Mutating a nanobody against a Holliday junction resolvase

The target is a Holliday junction resolvase from Caudoviricetes: MANPNKRKGDAAERAVRDFLSLYHPTKKTRAGFEDDLGDVLADTPAGRLVVQVKDVASPKWKEWYTQLGNQVQVCTDHTENIPVLGGVIVHKYRGHANPENWHAVTQLGSFMELIRGAYEAGYEDGLRTD

The starting nanobody, numbered sequentially along its chain, is: QVQLQESGGGLVQPGGSLRLSCAASGSISSIYSMGWYRQAPGKQRELVAAINSDGITHYADSVKGRFTISRDNAKNTVYLQMNSLKPEDTAVYYCTARLRDSIGLYWGQGTQVTVSS

Predicted starting complex, target first:
Amino acid sequence: MANPNKRKGDAAERAVRDFLSLYHPTKKTRAGFEDDLGDVLADTPAGRLVVQVKDVASPKWKEWYTQLGNQVQVCTDHTENIPVLGGVIVHKYRGHANPENWHAVTQLGSFMELIRGAYEAGYEDGLRTD
Amino acid sequence: QVQLQESGGGLVQPGGSLRLSCAASGSISSIYSMGWYRQAPGKQRELVAAINSDGITHYADSVKGRFTISRDNAKNTVYLQMNSLKPEDTAVYYCTARLRDSIGLYWGQGTQVTVSS
Repeated sequence: MANPNKRKGDAAERAVRDFLSLYHPTKKTRAGFEDDLGDVLADTPAGRLVVQVKDVASPKWKEWYTQLGNQVQVCTDHTENIPVLGGVIVHKYRGHANPENWHAVTQLGSFMELIRGAYEAGYEDGLRTD
Repeated sequence: QVQLQESGGGLVQPGGSLRLSCAASGSISSIYSMGWYRQAPGKQRELVAAINSDGITHYADSVKGRFTISRDNAKNTVYLQMNSLKPEDTAVYYCTARLRDSIGLYWGQGTQVTVSS
């Protein structure tokens, strides 16, 4: 039987988890679980960000976006009290070991929704500052 | 809200060392991570090093192996030990802090580091 939940690129996932955790609480998802919640979850004030990490030479955009959309939905269904901000693909940039230089990729509509969510969180944050 | 006070900057010869300190005060219980950015004249500000509340660290490629970030939670102070300094490290160094429940980034006023013969 294949091991479909064993994720490749464990080192890339750890690098992304560690980098994102400088900004917000971040954790790796559990391998081998029935539910696919992506590779890394970052808990931002604007909501939980679902992150897929890809350490491969050639992108498979359609497959990747389909998987990401499903992971965002699964995360939403499982975290009833934690709003989900959206999802992003981190694609390792060949020749660059530092994850801050890797590609963060999403569909354009999803990108605009991430911006909207961050703006709303910043606006609400400003309202709480007296 | 949060005030950040840097110290430890100065003039040093190439190959020398400096230790920067940054003390946080104010509403510090929500600080999630602290770090250092630097800006040289005519250049963009860049992240140098950071450390979060779990002790996870990050370093820019240009300083990795030479700089070490550490934190004293009891004093709410972060340190940047800078060894093997090069003229390219000349910049104003800014302490930064991120709060757990806020998107924004807090900045200190900066401390000058000059590496020159």

All structures here are computed, so every effect on binding is a prediction rather than a measurement.

The binder's Ile51, in CDR2, only grazes the target's Leu22. Does the I51M variant still hold onto the target as well as before? Yes, and it is predicted to hold even better. Met51 makes no lasting contact with the target, so the contacts do not explain the gain. I51M joins the parent sequence, the best design so far, from which each new variant is made.

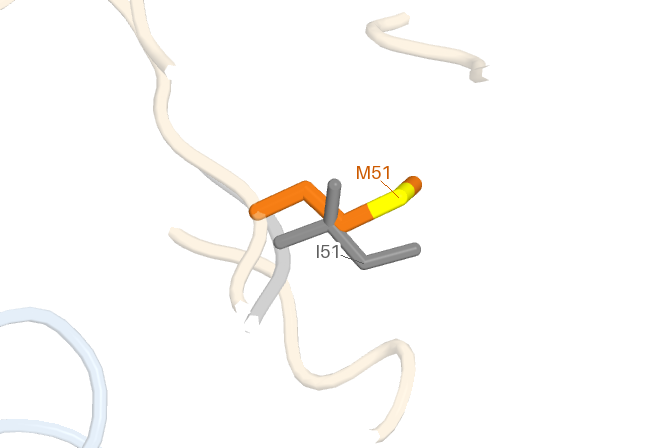
I51M, with the old side chain gray and the new one orange; target residues, blue in close-ups, are too distant to appear here. In every panel, a dashed line is a polar contact in that particular model; the description keeps to bonds found in a majority of the models.

In CDR3, the binder's Arg98 rests against the target's Tyr23. True or false: R98Y would boost the binder's affinity? False; predicted affinity goes down, and Arg98 stays. Tyr98 still meets Tyr23, but the binder's His58 loses its packing against target Glu100, and the backbones of binder Tyr59 and Ile103 lose their hydrogen bonds to target Asn98 and Asp125, respectively. Such scattered losses suggest that tyrosine shifts how the whole nanobody sits.

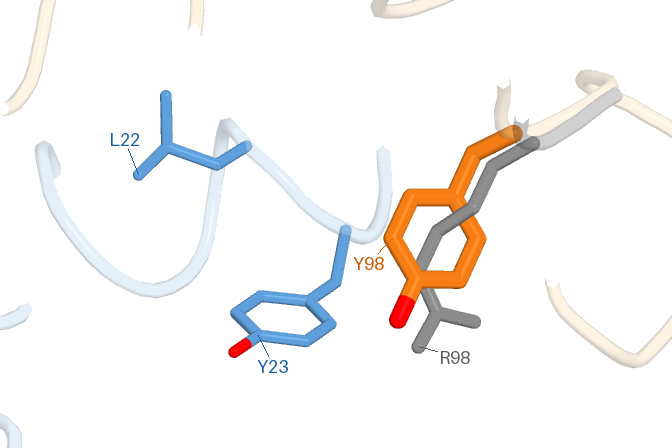
R98Y beside the target's Leu22 and Tyr23.

The binder's Ser33, in CDR1, hydrogen-bonds to the backbone of target Leu22. In what direction, if any, would S33N move binding? Sharply downward, in the prediction, and the mutation is dropped. The variant cannot be placed reliably on the target. A backbone hydrogen bond demands precise spacing, which serine's short hydroxyl may supply where asparagine's longer amide cannot.

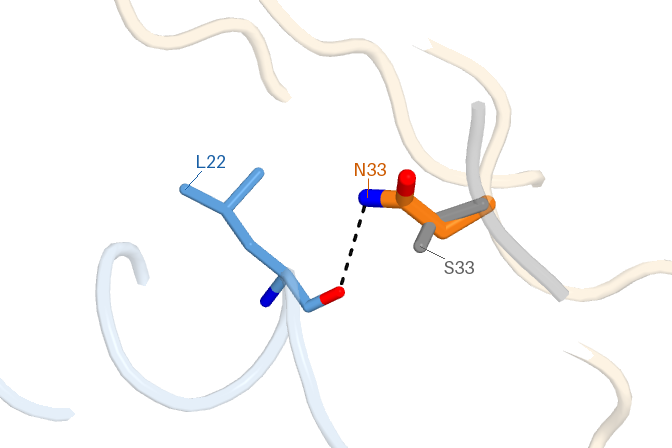
S33N beside the target's Leu22.

Ile56, in the binder's CDR2, lies against target Asp18. Would I56Q leave the nanobody binding any differently from the parent sequence? Yes, it is expected to bind far more weakly, with no dependable bound arrangement. Isoleucine's firm, branched shape may provide a fit that flexible, polar glutamine lacks. Ile56 is retained.

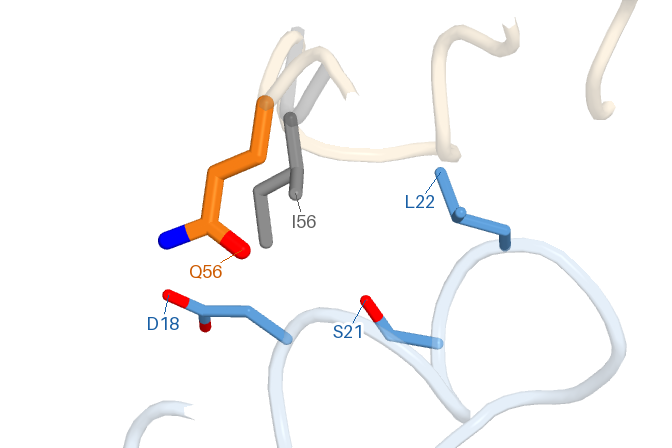
I56Q laid onto the parent's pose, with target Asp18, Ser21 and Leu22.

The binder's Tyr32, in CDR1, hydrogen-bonds to the backbone of target Ser21 and lies across Ser21, Tyr23, His24 and Pro25. Its Asp101, in CDR3, just brushes target Pro45 and Asp125. What would you expect if Y32Q and D101T were applied together? Expect stronger binding, probably. Both enter the parent sequence.

Gln32 hydrogen-bonds to the target backbone at both Ser21 and His24 while still touching His24 and Pro25. Thr101 only skims target Pro45, Asp125 and Arg128. Binder Ser33 and Asn52 now nestle against target Leu22, and binder Arg100 against target Pro25, although Asn52 gives up its bond to the Ser21 backbone. An amide can both donate and accept hydrogen bonds, which plausibly suits this exposed backbone, but neither mutation can be credited alone.

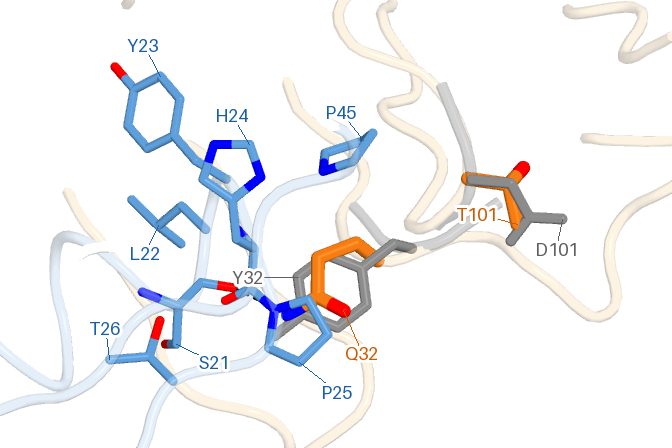
Y32Q and D101T, with the target's Ser21 through Thr26 and Pro45.

In CDR2, the binder's Ala50 touches target Leu22. Is the binder improved by A50M? It appears not; predicted binding hardly changes. Met50 reaches target Tyr23 as well as Leu22, and binder Asn52 recovers its bond to the backbone of target Ser21. There seems to be room for a larger side chain, but the added contacts bring no clear benefit, so Ala50 stays.

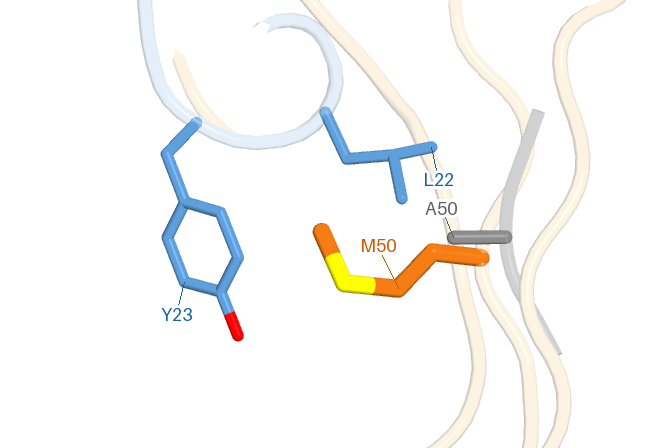
A50M beside the target's Leu22 and Tyr23.

Along the binder's CDR3, Thr101 skims the target, Ser102 hydrogen-bonds to target Asp125, and Ile103 sits against target Pro45 and Ala121 while its backbone bonds to Asp125. Does a variant with T101D, S102R and I103V still hold on as well as before? Yes, and the modeled grip is better still. All three are carried forward, which restores the original aspartate at position 101.

Asp101 now forms a salt bridge and a backbone hydrogen bond with target Arg128. Arg102 lies along target Asp125 and Arg128, forming a salt bridge with Asp125 and a hydrogen bond to its backbone. Val103 fits against target Pro45, Ala121, Gly122 and Asp125. The paired opposite charges may outweigh the repulsion between the neighboring arginines, though this variant cannot separate the three contributions.

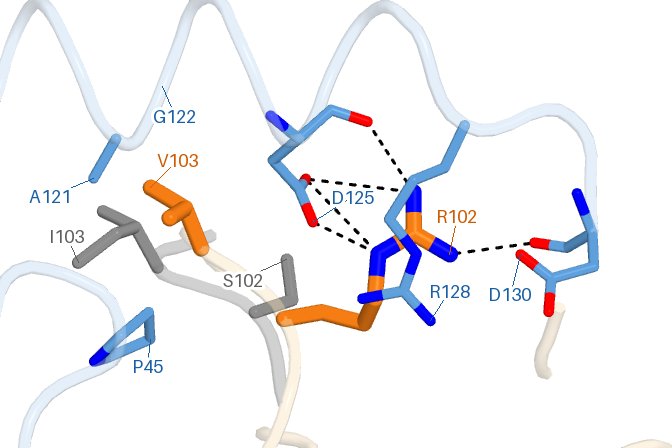
S102R and I103V, with target Pro45, Ala121, Gly122, Asp125, Arg128 and Asp130.

Binder Ser33 now both bonds to and leans on target Leu22, while binder Arg102 engages target Asp125 and Arg128. True or false: S33T with R102V would boost affinity? False; computed affinity falls steeply, and neither is kept. No convincing complex emerges. Threonine's extra methyl group could crowd Leu22, and valine cannot form a salt bridge, so either or both may be responsible.

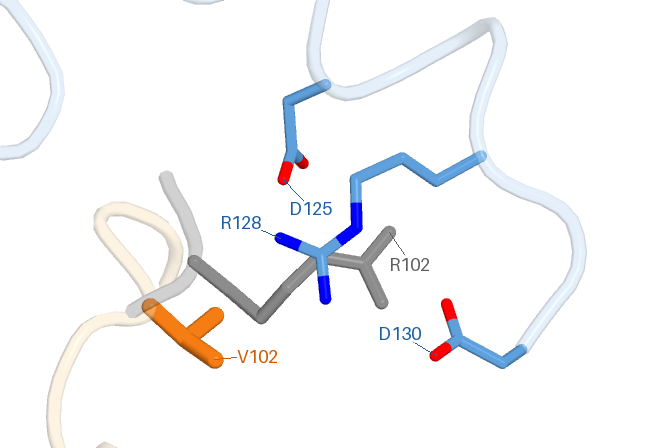
R102V laid onto the parent's pose, with target Asp125, Arg128 and Asp130.

In what direction, if any, would S33E move binding, replacing the binder serine that bonds to the backbone of target Leu22? Far downward, according to the prediction, so Ser33 remains. The nanobody again finds no settled position. Glutamate is longer and negatively charged, and it cannot donate a hydrogen bond as serine does. Together with S33N, this suggests a tight site where polarity alone is not enough.

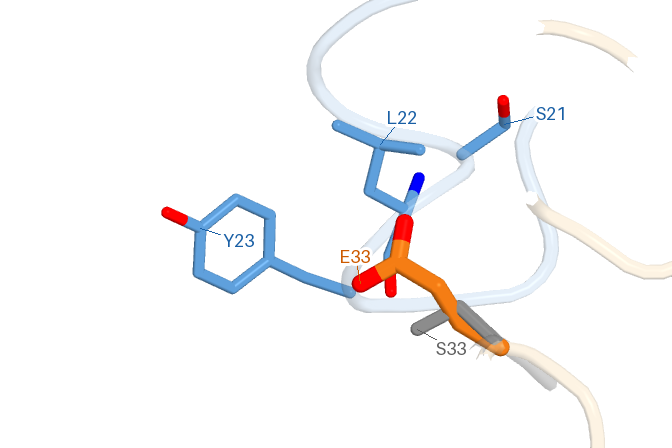
S33E beside the target's Ser21, Leu22 and Tyr23.

Binder Arg98 still rests on target Tyr23. Would R98W make the nanobody bind any differently from the parent sequence? No, predicted binding is essentially the same, and the arginine is kept. Trp98 preserves the Tyr23 contact and binder Gln32 gains one there, while binder Asp101 loses its salt bridge to target Arg128. These changes may cancel. Since tryptophan is tolerated, the earlier tyrosine result is unlikely to reflect simply bulk or lost charge.

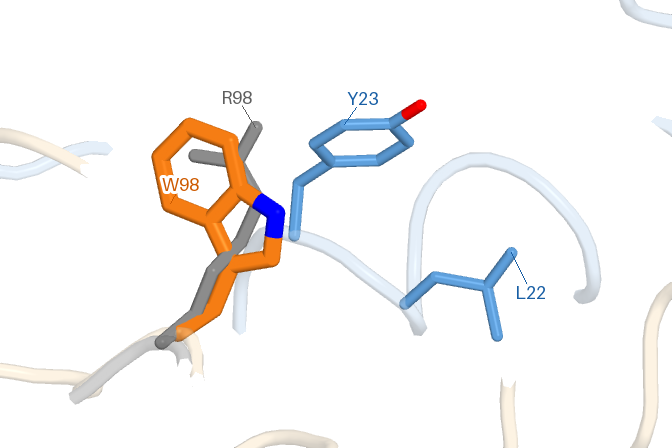
R98W beside the target's Leu22 and Tyr23.

Between them, the binder's Gln32 and Ser33 hydrogen-bond to the target backbone at Ser21, Leu22 and His24. What would you expect from Q32L together with S33G? Expect much weaker binding, most likely. The variant has no trustworthy placement and is set aside. Neither leucine nor glycine offers a side-chain hydrogen bond, and glycine may also loosen the loop, but their separate effects are unknown.

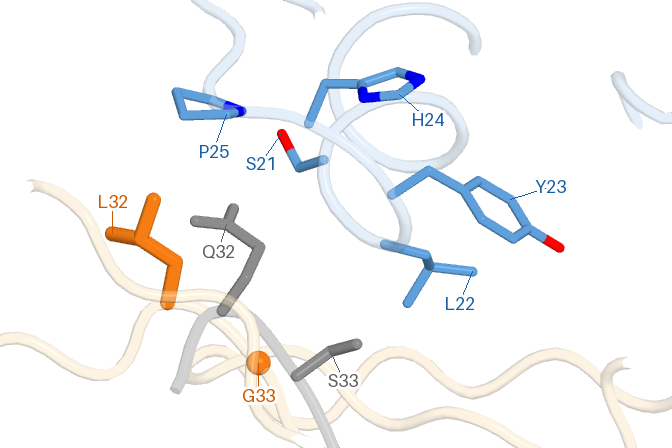
Q32L and S33G, with the target's Ser21 through Pro25.

The binder's Arg102 pairs with target Asp125 and lies beside target Arg128. Is the binder improved by R102Y? It appears not; modeled binding worsens, and Arg102 stays. Tyr102 touches Asp125 without the salt bridge or hydrogen bond. Binder Val103 gains a backbone bond to Asp125 but loses touch with target Gly122. Covering the aspartate seems to be worth less than matching its charge.

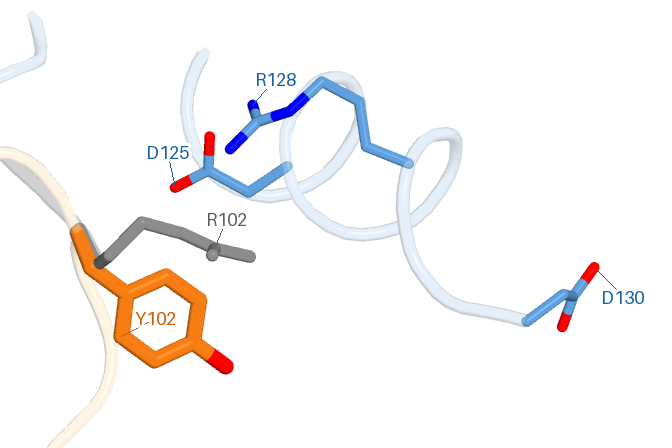
R102Y beside the target's Asp125, Arg128 and Asp130.

Tyr59, in the binder's CDR2, uses its backbone to hydrogen-bond with target Asn98. Does the Y59D variant still hold on as well as before? Yes, about as well, by prediction. The backbone bond survives, which probably explains why such a different side chain is tolerated, and the binder's framework residue Asp61 adds a hydrogen bond to target Asn101. With no clear gain, the parent sequence keeps Tyr59.

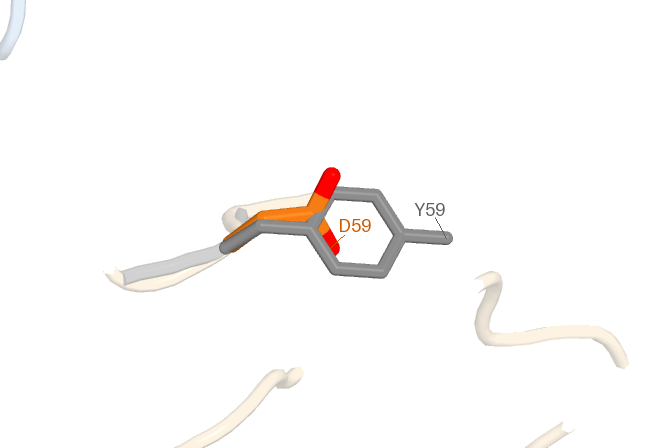
Y59D, with no target residue near enough to be drawn.

The binder's Val103 sits among target Pro45, Ala121, Gly122 and Asp125. True or false: V103Q would boost affinity? False; predicted affinity drops, and valine stays. Gln103 retains only the Pro45 contact, and the salt bridge between binder Asp101 and target Arg128 disappears. This largely nonpolar patch probably prefers a branched hydrophobic side chain to a long polar one.

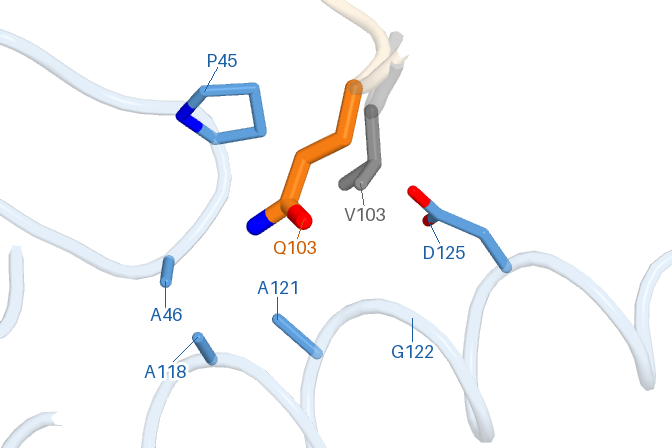
V103Q, with target Pro45, Ala46, Ala118, Ala121, Gly122 and Asp125.

R102S swaps the binder arginine paired with target Asp125 for the original serine. In what direction, if any, would that move binding? Downward, as computed, so the arginine is retained. Ser102 still hydrogen-bonds to Asp125 but offers no salt bridge, and binder Asp101 loses both its salt bridge and its backbone bond to target Arg128. This variant isolates a contribution from Arg102, which may both match Asp125 and hold its own neighbor in place.

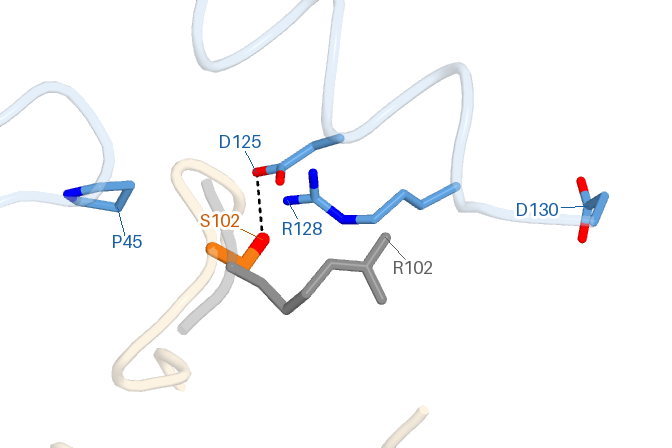
R102S, with target Pro45, Asp125, Arg128 and Asp130.

Binder Ser33 bonds to the backbone of target Leu22, and binder Asp101 pairs with target Arg128. In CDR2, His58 lies against target Phe19, Leu22 and Glu100 and hydrogen-bonds to that glutamate. Would S33R, H58L and D101E together leave binding any different? Yes, it is predicted to be far weaker, and all three are discarded. There is no reliable complex to inspect. Arg33 is a suspect, given the other variants at that position, but losing histidine's hydrogen bond or lengthening the acidic side chain could also matter.

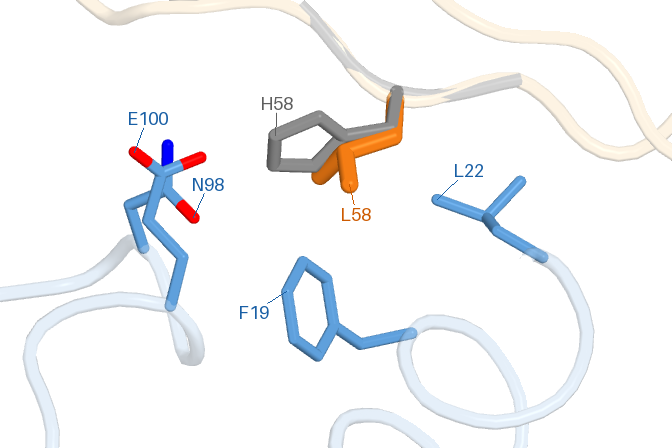
H58L laid onto the parent's pose, with target Phe19, Leu22, Asn98 and Glu100.

The best design overall carries Y32Q, I51M, S102R and I103V: QVQLQESGGGLVQPGGSLRLSCAASGSISSIQSMGWYRQAPGKQRELVAAMNSDGITHYADSVKGRFTISRDNAKNTVYLQMNSLKPEDTAVYYCTARLRDRVGLYWGQGTQVTVSS

It is predicted to bind far better than the starting nanobody, with moderate confidence in the modeled interface.

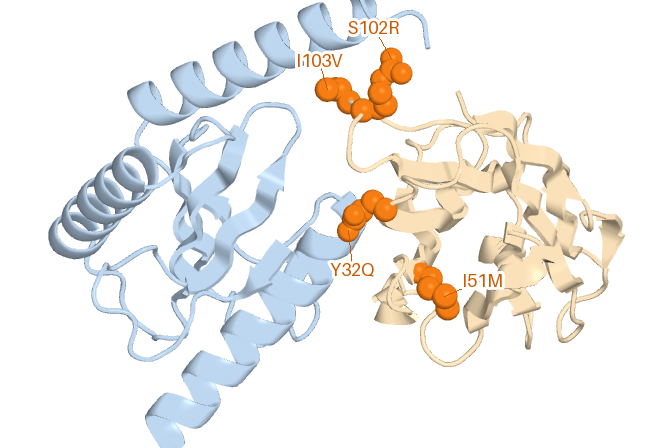
The final complex, with the target pale blue, the binder pale orange and the side chains that differ from the start as orange spheres.

The predictions favor a binder that hydrogen-bonds to the target backbone from Ser21 to His24, using glutamine at binder position 32 and serine at 33. Gln32 is never assessed alone, while every variant lacking Ser33 fares far worse, including two single mutations. In CDR2, they favor keeping branched, nonpolar Ile56 against target Asp18. Binder His58 spans target Phe19, Leu22 and Glu100, though its own contribution is untested, and binder Met51 helps for reasons the contacts do not reveal.

In CDR3, the predictions favor complementary charges, with Asp101 facing target Arg128 and Arg102 facing target Asp125, followed by a compact hydrophobic residue at 103 for the patch around target Pro45 and Ala121. The binder tolerates methionine at 50, aspartate at 59 and tryptophan at 98 without predicted benefit. The changes to avoid are replacing Ser33, putting glutamine at 56 or 103, putting tyrosine at 98, and giving up the positive charge at 102.